Biochemist: The target is a carrier domain-containing protein from Phytohabitans rumicis: MQMADDLRHAGWPAREDIIAILAEVGQRPPELVSERIDSLELARLVYEMEYRYDVHLDLTDERLVQMSTVGGAADVVRAARAAADG

The starting antibody Fv, numbered sequentially along each chain, is: VH: EVQLVESGPALVKPTQTLTLTCSFSGFSLSDSLDLHSWIRQPPGKALEWLALIYTTRSFKYITYSSSLKTRLTISKDTSKSQVVLTMTNMDPVDTATYYCARIDLLIHLTSGAFDLWGRGTLVTVSS VL: QPVLTQPPSASGTPGQRVTISCSGSSSIIGDNSISWYQQVPGTAPKLLIYGDDERASGVPDRFSGSKSATSASLAISGLQSEDEADYYCAATDISIFPNAVFGGGTKLTVL

Co-folded model of the target and the binder:
């Protein structure tokens, strides 16, 4: 499945987009989303990326550690999208 | 409704490898949000967590009890709706009822609670 | 030593309120969500309380949970004979590689 292009252009996801997803699935306001992503949140975020947003993640142990933060998760997902486009 | 059923041998000799299968059924999304786990309970004793597995199309997330991890392997076969645990080098102290259980991430994202348990299978390790 | 410590037994009479404690470090209890399981002898455990204080589906409102930084409690009000069971607290460690730990269990006797 492909999201609308205006929603997922080259800068997507930014930190704010990861925060919005975590806020939605955790049923809490975005301002309460911590920079650290716990293991259950990570499992759910990977699910959302693969199944709702159709992003294929090739997660090595190093990338999993990188995804333990909001900024790191944004970086990992953007890199995965760039690889799929190439 | 989702159900979990453990199966495997009731009797295992010391040093043998135990293989347990958790079969699950019910309506399932093709790529479930369920984390599956094995937990054991020696007779008259407390629950002991063993292993956890979560899979998607391209992601596999596995953790083991640190004290037992060299003896454990967990796998999931979605085509058979099964989760399999192997435990090597069985010893009489491993005699226990073995449970499979799950965490439903739709409901338990922040709690990590085991909301569904199988009825368990007793494994006795004896000569 | 268990990471989560429970009294090995508790008792009460019908109608009484009893509490079962679960003690541990702030890094295990304060930092994690606590769940409680009921195990009737000869049966599998059943989830009672998750997220420290949320009742699982079908659990009567006489069961309640609470938590502080180093202790969690299960309270049972209006004690009934069918409440006689073993009760376990558990914590799921929210690290990158999650695991779970169970308390030693409390055998509740209804007199």
């Amino acid at each position: 499945m492909q999201m609308a292009d205006d929603l997922r252009h080259a800068g997507w996801p930014a930190r704010e987009d990861i925060i919005a997803i975590l806020a939605e699935v955790g049923q809490r306001p975005p301002e309460l989303v911590s920079e650290r992503i716990d293991s259950l949140e990570l499992a759910r975020l990977v699910y959302e990326m693969e199944y709702r947003y159709d992003v294929h993640l090739d997660l090595t142990d190093e990338r999993l550690v990188q995804m333990s933060t909001v900024g790191g998760a944004a970086d990992v997902v953007r890199a995965a999208r760039a690889a799929a486009d190439g | 409704e989702v159900q979990l059923v453990e199966s495997g041998p009731a009797l295992v000799k010391p040093t043998q490898t135990l293989t347990l299968t958790c079969s699950f059924s019910g309506f399932s999304l093709s790529d479930s949000l369920d984390l599956h786990s094995w937990i054991r309970q020696p007779p008259g004793k407390a629950l002991e967590w063993l292993a956890l597995i979560y899979t998607t199309r391209s992601f596999k997330y596995i953790t083991y009890s640190s004290s037992l991890k060299t003896r454990l392997t967990i796998s999931k076969d979605t085509s058979k709706s099964q989760v399999v645990l192997t435990m090597t080098n069985m010893d009489p102290v491993d005699t226990a009822t073995y449970y499979c259980a799950r965490i439903d991430l739709l409901i338990h994202l922040t709690s990590g609670a085991f909301d569904l348990w199988g009825r368990g299978t007793l494994v006795t390790v004896s000569s | 030593q268990p990471v989560l410590t429970q009294p090995p037994s508790a008792s009460g009479t019908p109608g009484q309120r009893v509490t079962i404690s679960c003690s541990g470090s702030s890094s295990i209890i304060g930092d994690n969500s606590i769940s409680w399981y009921q195990q009737v002898p000869g049966t599998a455990p059943k989830l009672l309380i998750y997220g420290d204080d949320e009742r699982a589906s079908g659990v009567p409102d006489r069961f309640s949970g609470s938590k502080s930084a180093t202790s969690a409690s299960l309270a049972i009000s209006g004690l009934q004979s069918e409440d006689e069971a073993d009760y376990y607290c558990a914590a799921t460690d929210i690290s990158i590689f999650p695991n779970a730990v169970f308390g030693g269990g409390t055998k509740l006797t209804v007199l």

Structural biologist: All the structures and binding effects we discuss come from computation rather than measurement.

Biochemist: Would VL Asp93 to Thr strengthen the binder's grip on the target?

Structural biologist: No, predicted binding stays roughly where it was. Asp93, in CDR-L3, only grazes target Ser39, and Thr makes no lasting contact. VL Ile96 also loses its packing against target Ser68, at no apparent cost. The starting sequence remains our working design.

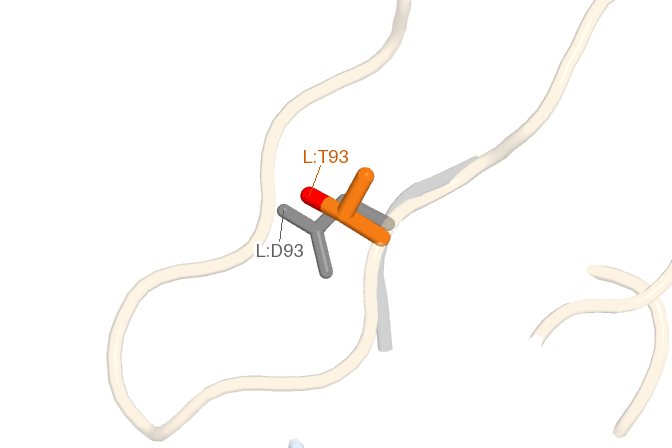
VL Asp93 to Thr, with the old side chain gray and the new one orange; target residues, blue in the close-ups, are too distant to appear here. Dashes in these pictures mark polar contacts in a single prediction; some don't hold up in repeat predictions, and the text doesn't count them.

Biochemist: Is it correct to say that the VH Gly112 to Leu variant outperforms the working design?

Structural biologist: No, it is predicted to underperform, so Gly stays. This CDR-H3 glycine lightly touches target Leu40. The variant has no reliable modelled pose, so its contacts are unknown, though there may simply be too little room for a bulky side chain.

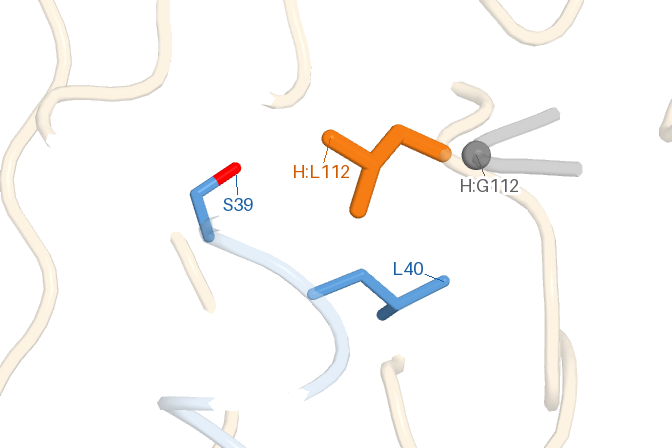
VH Gly112 to Leu, with target Ser39 and Leu40.

Biochemist: I'm worried VH Phe59 to Gly might wreck binding. Should I be?

Structural biologist: Yes, binding is predicted to worsen. Phe59, in CDR-H2, rests on a hydrophobic patch formed by target Val46, Leu59 and Leu64. With Gly, the binder cannot be placed confidently. Removing the ring probably uncovers that patch and may loosen the loop, so we keep Phe.

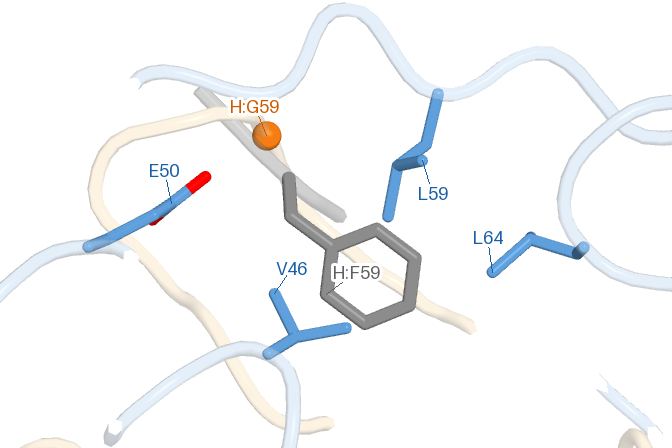
VH Phe59 to Gly, with target Val46, Glu50, Leu59 and Leu64.

Biochemist: Quick sanity check on VH Leu35 to Phe together with VH Leu105 to Phe: gain, loss, or wash?

Structural biologist: A predicted loss. Leu105 in CDR-H3 packs against target Leu40, which Leu35 in CDR-H1 just brushes. Two larger rings might crowd that spot, but the variant's pose is uncertain, and neither mutation can be blamed alone. Both leucines stay.

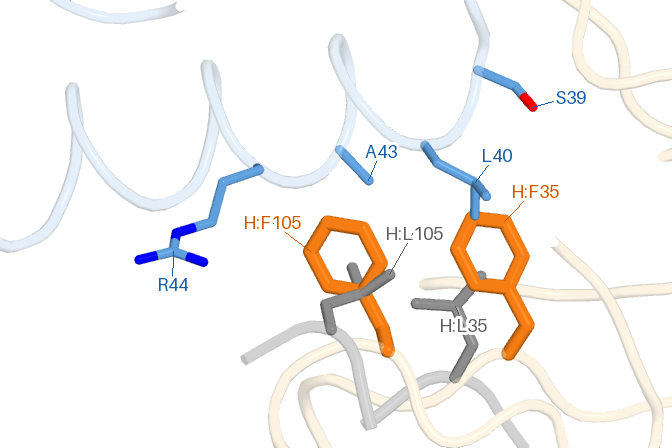
VH Leu35 to Phe and VH Leu105 to Phe, with target Ser39, Leu40, Ala43 and Arg44.

Biochemist: How would VH His108 to Tyr plus VL Pro98 to Phe change engagement with the target?

Structural biologist: They strengthen predicted engagement, and both enter the working design. VH residue 108 only skims target Leu40, whether His or Tyr. VL Pro98 packs against target Ser39, whereas Phe lightly touches Ser39 and Leu40. Elsewhere, VH Tyr61 gains packing with target Leu64. That hydrophobic contact may help, but I can't divide the credit between the mutations.

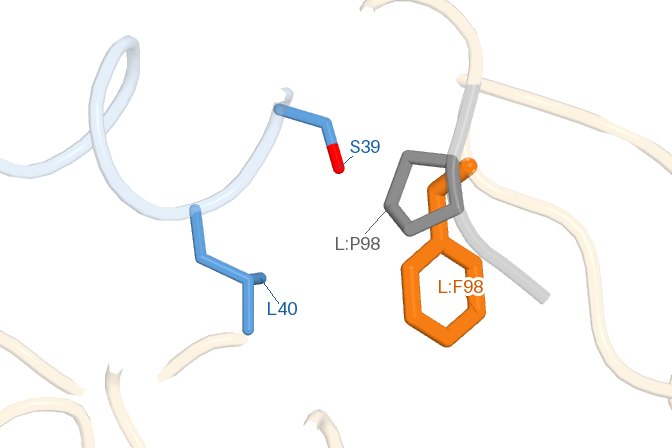
VL Pro98 to Phe, with target Ser39 and Leu40.

Biochemist: Is this binder improved by VH Ser111 to His?

Structural biologist: It appears so in the predictions, and His is carried forward. Both side chains at this CDR-H3 position make only glancing contact with target Leu40, so the contacts don't explain the gain.

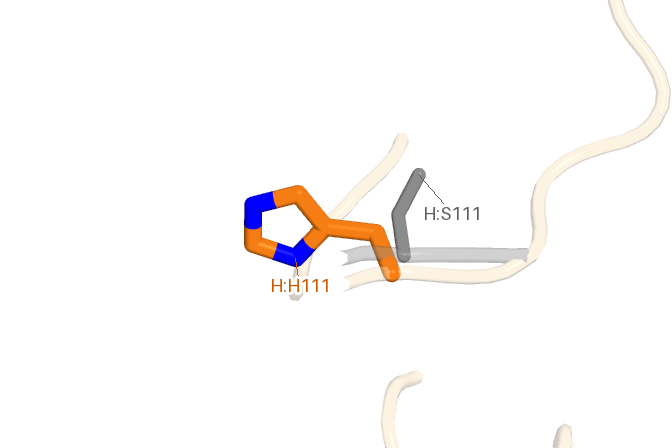
VH Ser111 to His, with no target residue near enough to draw.

Biochemist: Would VH Leu33 to Tyr strengthen the grip?

Structural biologist: No, the predicted grip is far weaker, so Leu stays. In CDR-H1, Leu33 lies against target Tyr47. Tyr contacts both that residue and target Arg44, while VH Ser58 loses its packing with target His56. Perhaps the larger, more polar ring shifts how neighboring CDR-H2 sits. Touching more residues need not mean fitting better.

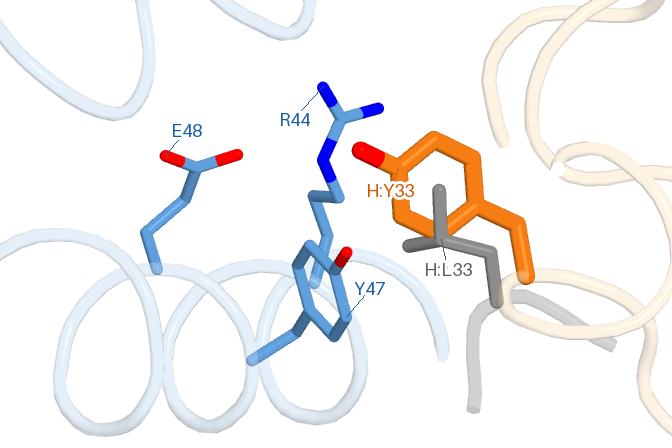
VH Leu33 to Tyr, with target Arg44, Tyr47 and Glu48.

Biochemist: Is it correct to say that VH Ser32 to Met outperforms the working design?

Structural biologist: No, computed performance is on par. Either side chain at this CDR-H1 position packs against target Tyr47, and the longer, greasier Met finds no additional partner. We keep Ser.

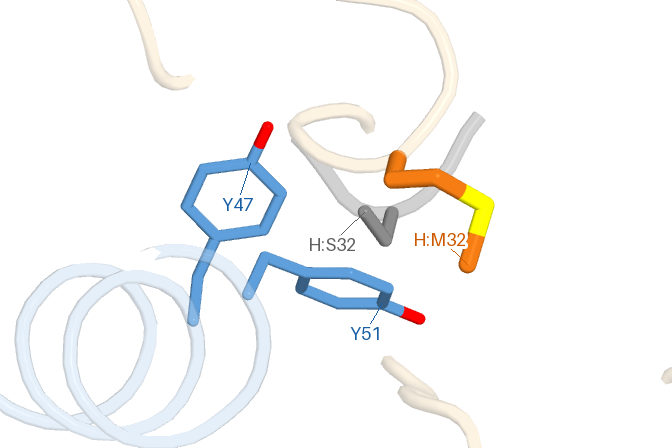
VH Ser32 to Met, with target Tyr47 and Tyr51.

Biochemist: Should I worry that VL Ile94 to Lys might wreck binding?

Structural biologist: No, it is predicted to enhance it. Ile94, in CDR-L3, packs against target Asp38 and Leu40 and hydrogen-bonds through its backbone to target Ser39. Lys retains only a light touch on Asp38. Meanwhile, VH Tyr61 gains packing with target Leu42, and VL Ile96 with target Ile37 and Leu64. VH Phe59 loses target Leu64, and VL Ser95 loses a backbone hydrogen bond to target Ser39.

A positive charge near the target's acidic Asp38 may help, as may the rearranged packing, though no salt bridge appears. Lys joins the working design.

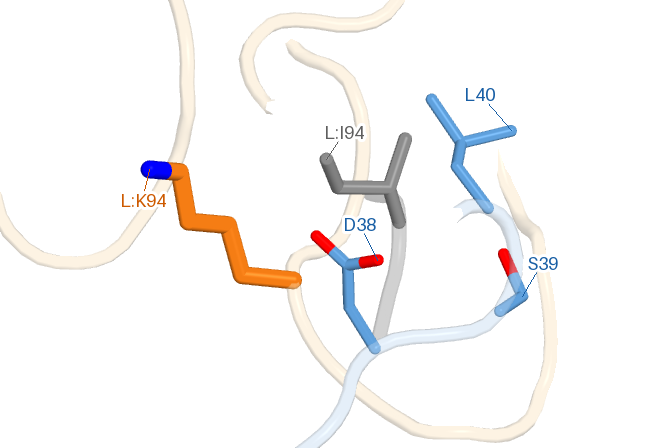
VL Ile94 to Lys, with target Asp38, Ser39 and Leu40.

Biochemist: Quick check on VL Ala100 to Val: gain, loss, or wash?

Structural biologist: A computed loss, so Ala stays. Neither residue at this CDR-L3 position holds a stable contact with the target, which suggests the extra bulk acts indirectly. VH Leu35 and Tyr61 lose their packing with target Leu40 and Leu42, respectively, and VH Ser58 loses its hydrogen bond to target His56. New contacts apparently fail to compensate: VH Phe59 with target Leu64, VL Lys94 with target Asp38, and a hydrogen bond from the VH Leu105 backbone to target Arg44.

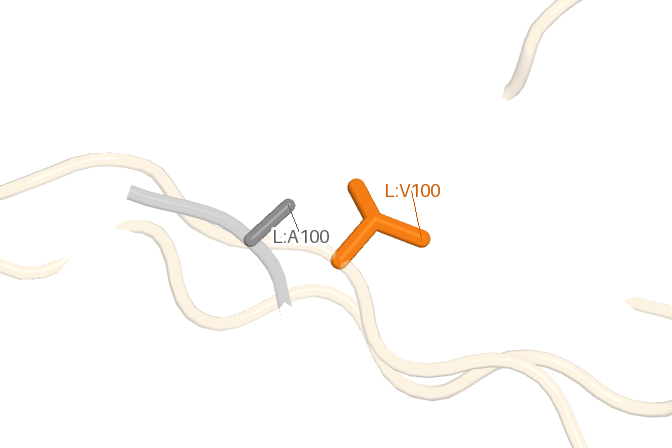
VL Ala100 to Val, with no target residue near enough to draw.

Biochemist: How would VH Ser58 to Asn change engagement?

Structural biologist: It leaves predicted engagement about the same. Ser58, in CDR-H2, hydrogen-bonds to target Glu50 and His56 and packs against the latter. Asn keeps the His56 contacts and the backbone bond to Glu50, but trades the side-chain bond to Glu50 for packing. The VL Lys94 backbone also gains a hydrogen bond to target Arg36. Either small polar residue seems to suit this spot, and we keep Ser.

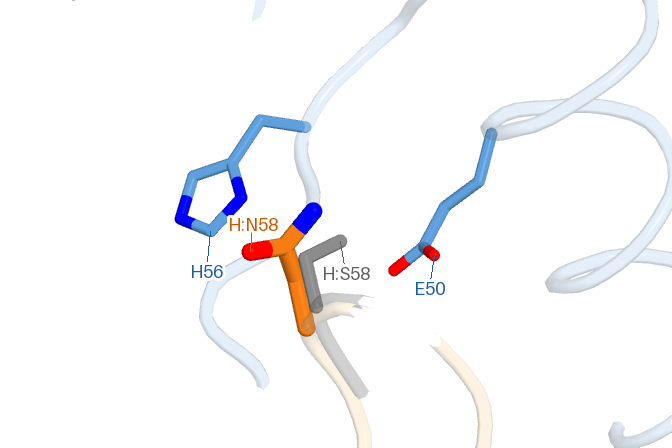
VH Ser58 to Asn, with target Glu50 and His56.

Biochemist: Is the binder improved by reverting VH His111 to Ser?

Structural biologist: It appears not; predicted binding hardly changes. His grazes target Leu40, while Ser has no persistent contact. VH Leu35 loses its packing with target Leu40, and the VL Lys94 backbone gains a hydrogen bond to target Arg36. His stays, but its earlier advantage isn't evident in this background, so I wouldn't call it essential.

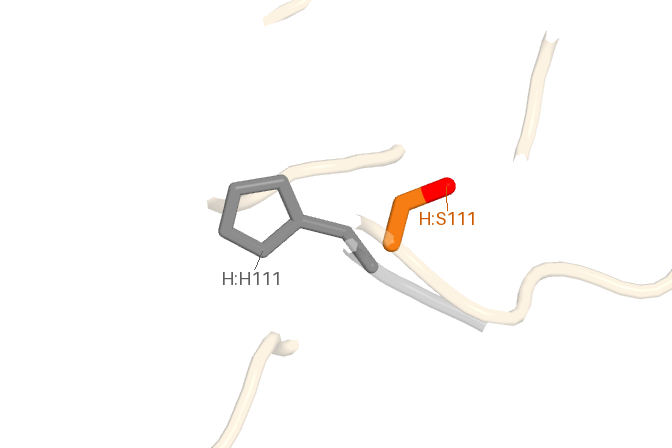
VH His111 to Ser, with no target residue near enough to draw.

Biochemist: Would VH Leu106 to Phe strengthen the grip?

Structural biologist: No, modelled binding stays about level. At this CDR-H3 position, Leu and Phe each just reach target Arg44. Exchanging one hydrophobic group for another seems to offer that charged residue little, so Phe isn't adopted.

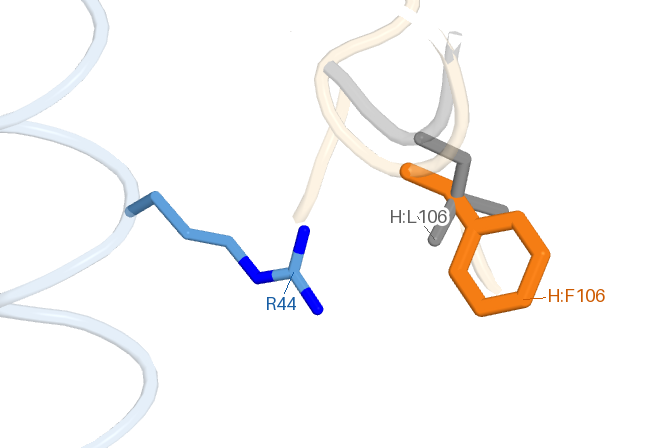
VH Leu106 to Phe, with target Arg44.

Biochemist: Is it correct to say that VH Leu106 to Glu outperforms the working design?

Structural biologist: Correct, it is predicted to bind better, and we keep it. Glu also only brushes target Arg44, without a salt bridge, but opposite charges can attract at a distance. VH Ser32 gains a hydrogen bond and packing with target Tyr51, and VH Thr56 packs there too, while VH Leu105 loses its packing with target Arg44. Both the charge and the added contacts may contribute.

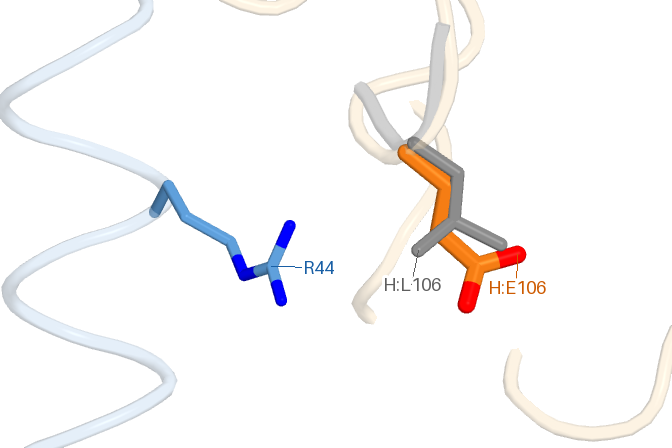
VH Leu106 to Glu, with target Arg44.

Biochemist: I'm worried VL Ile96 to Gly might wreck binding. Should I be?

Structural biologist: Yes, binding is expected to weaken. Ile96, in CDR-L3, nestles against target Ile37, Leu42, Leu64 and Ser68, whereas Gly merely skims target Arg36 and Ser39. VH Ser58 also loses hydrogen bonds to target Glu50 and His56, and VH Leu35 loses target Leu40. VH Phe59, VH Leu109 and VL Lys94 gain packing, but apparently too little to offset vacating a largely hydrophobic patch. Ile stays.

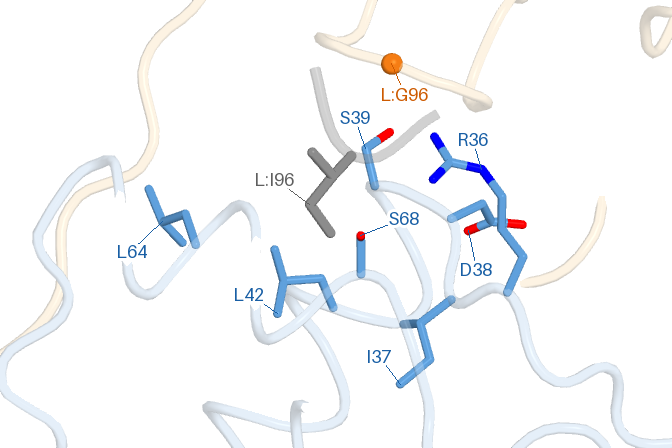
VL Ile96 to Gly, with target residues including Ile37, Leu42, Leu64 and Ser68.

Biochemist: Which design comes out best overall?

Structural biologist: The one carrying VH Leu106 to Glu, His108 to Tyr and Ser111 to His, with VL Ile94 to Lys and Pro98 to Phe. It is predicted to bind far better than the start, and its interface is modelled with confidence: VH: EVQLVESGPALVKPTQTLTLTCSFSGFSLSDSLDLHSWIRQPPGKALEWLALIYTTRSFKYITYSSSLKTRLTISKDTSKSQVVLTMTNMDPVDTATYYCARIDLEIYLTHGAFDLWGRGTLVTVSS VL: QPVLTQPPSASGTPGQRVTISCSGSSSIIGDNSISWYQQVPGTAPKLLIYGDDERASGVPDRFSGSKSATSASLAISGLQSEDEADYYCAATDKSIFFNAVFGGGTKLTVL

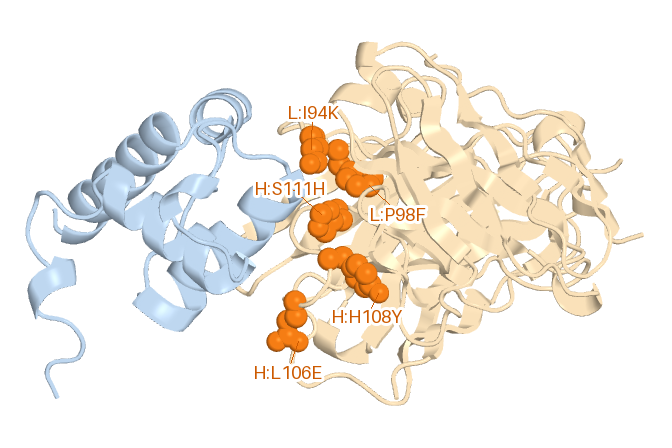
The whole final complex, with the target pale blue, the binder pale orange and the side chains that differ from the start as orange spheres.

Biochemist: So what does this target want from a binder?

Structural biologist: The predictions favor substantial hydrophobic side chains on its nonpolar patch: VH Phe59 on target Val46 and Leu59, VH Tyr61 and VL Ile96 on target Leu42 and Leu64, and VL Phe97 on target Leu64 and Val65. VH Leu35, Ile103 and Leu105 join VL Phe98 around target Leu40, while aliphatic VH Leu33 lies against target Arg44 and Tyr47.

Polar groups complete the modelled interface. VH Thr56, Arg57 and Ser58 hydrogen-bond to target Glu50, with Arg57 adding a salt bridge and Asn tolerated in place of Ser58. VH Ser32 bonds to target Tyr51, and VL Ser95 pairs backbones with target Ser39. At the edges, the predictions favor Lys at VL 94 near target Asp38 and Glu at VH 106 near target Arg44, plausibly for their complementary charges.

They disfavor cutting VH Phe59 or VL Ile96 down to Gly, enlarging VH Gly112 to Leu or VL Ala100 to Val, putting Phe at both VH 35 and 105, and especially replacing VH Leu33 with Tyr.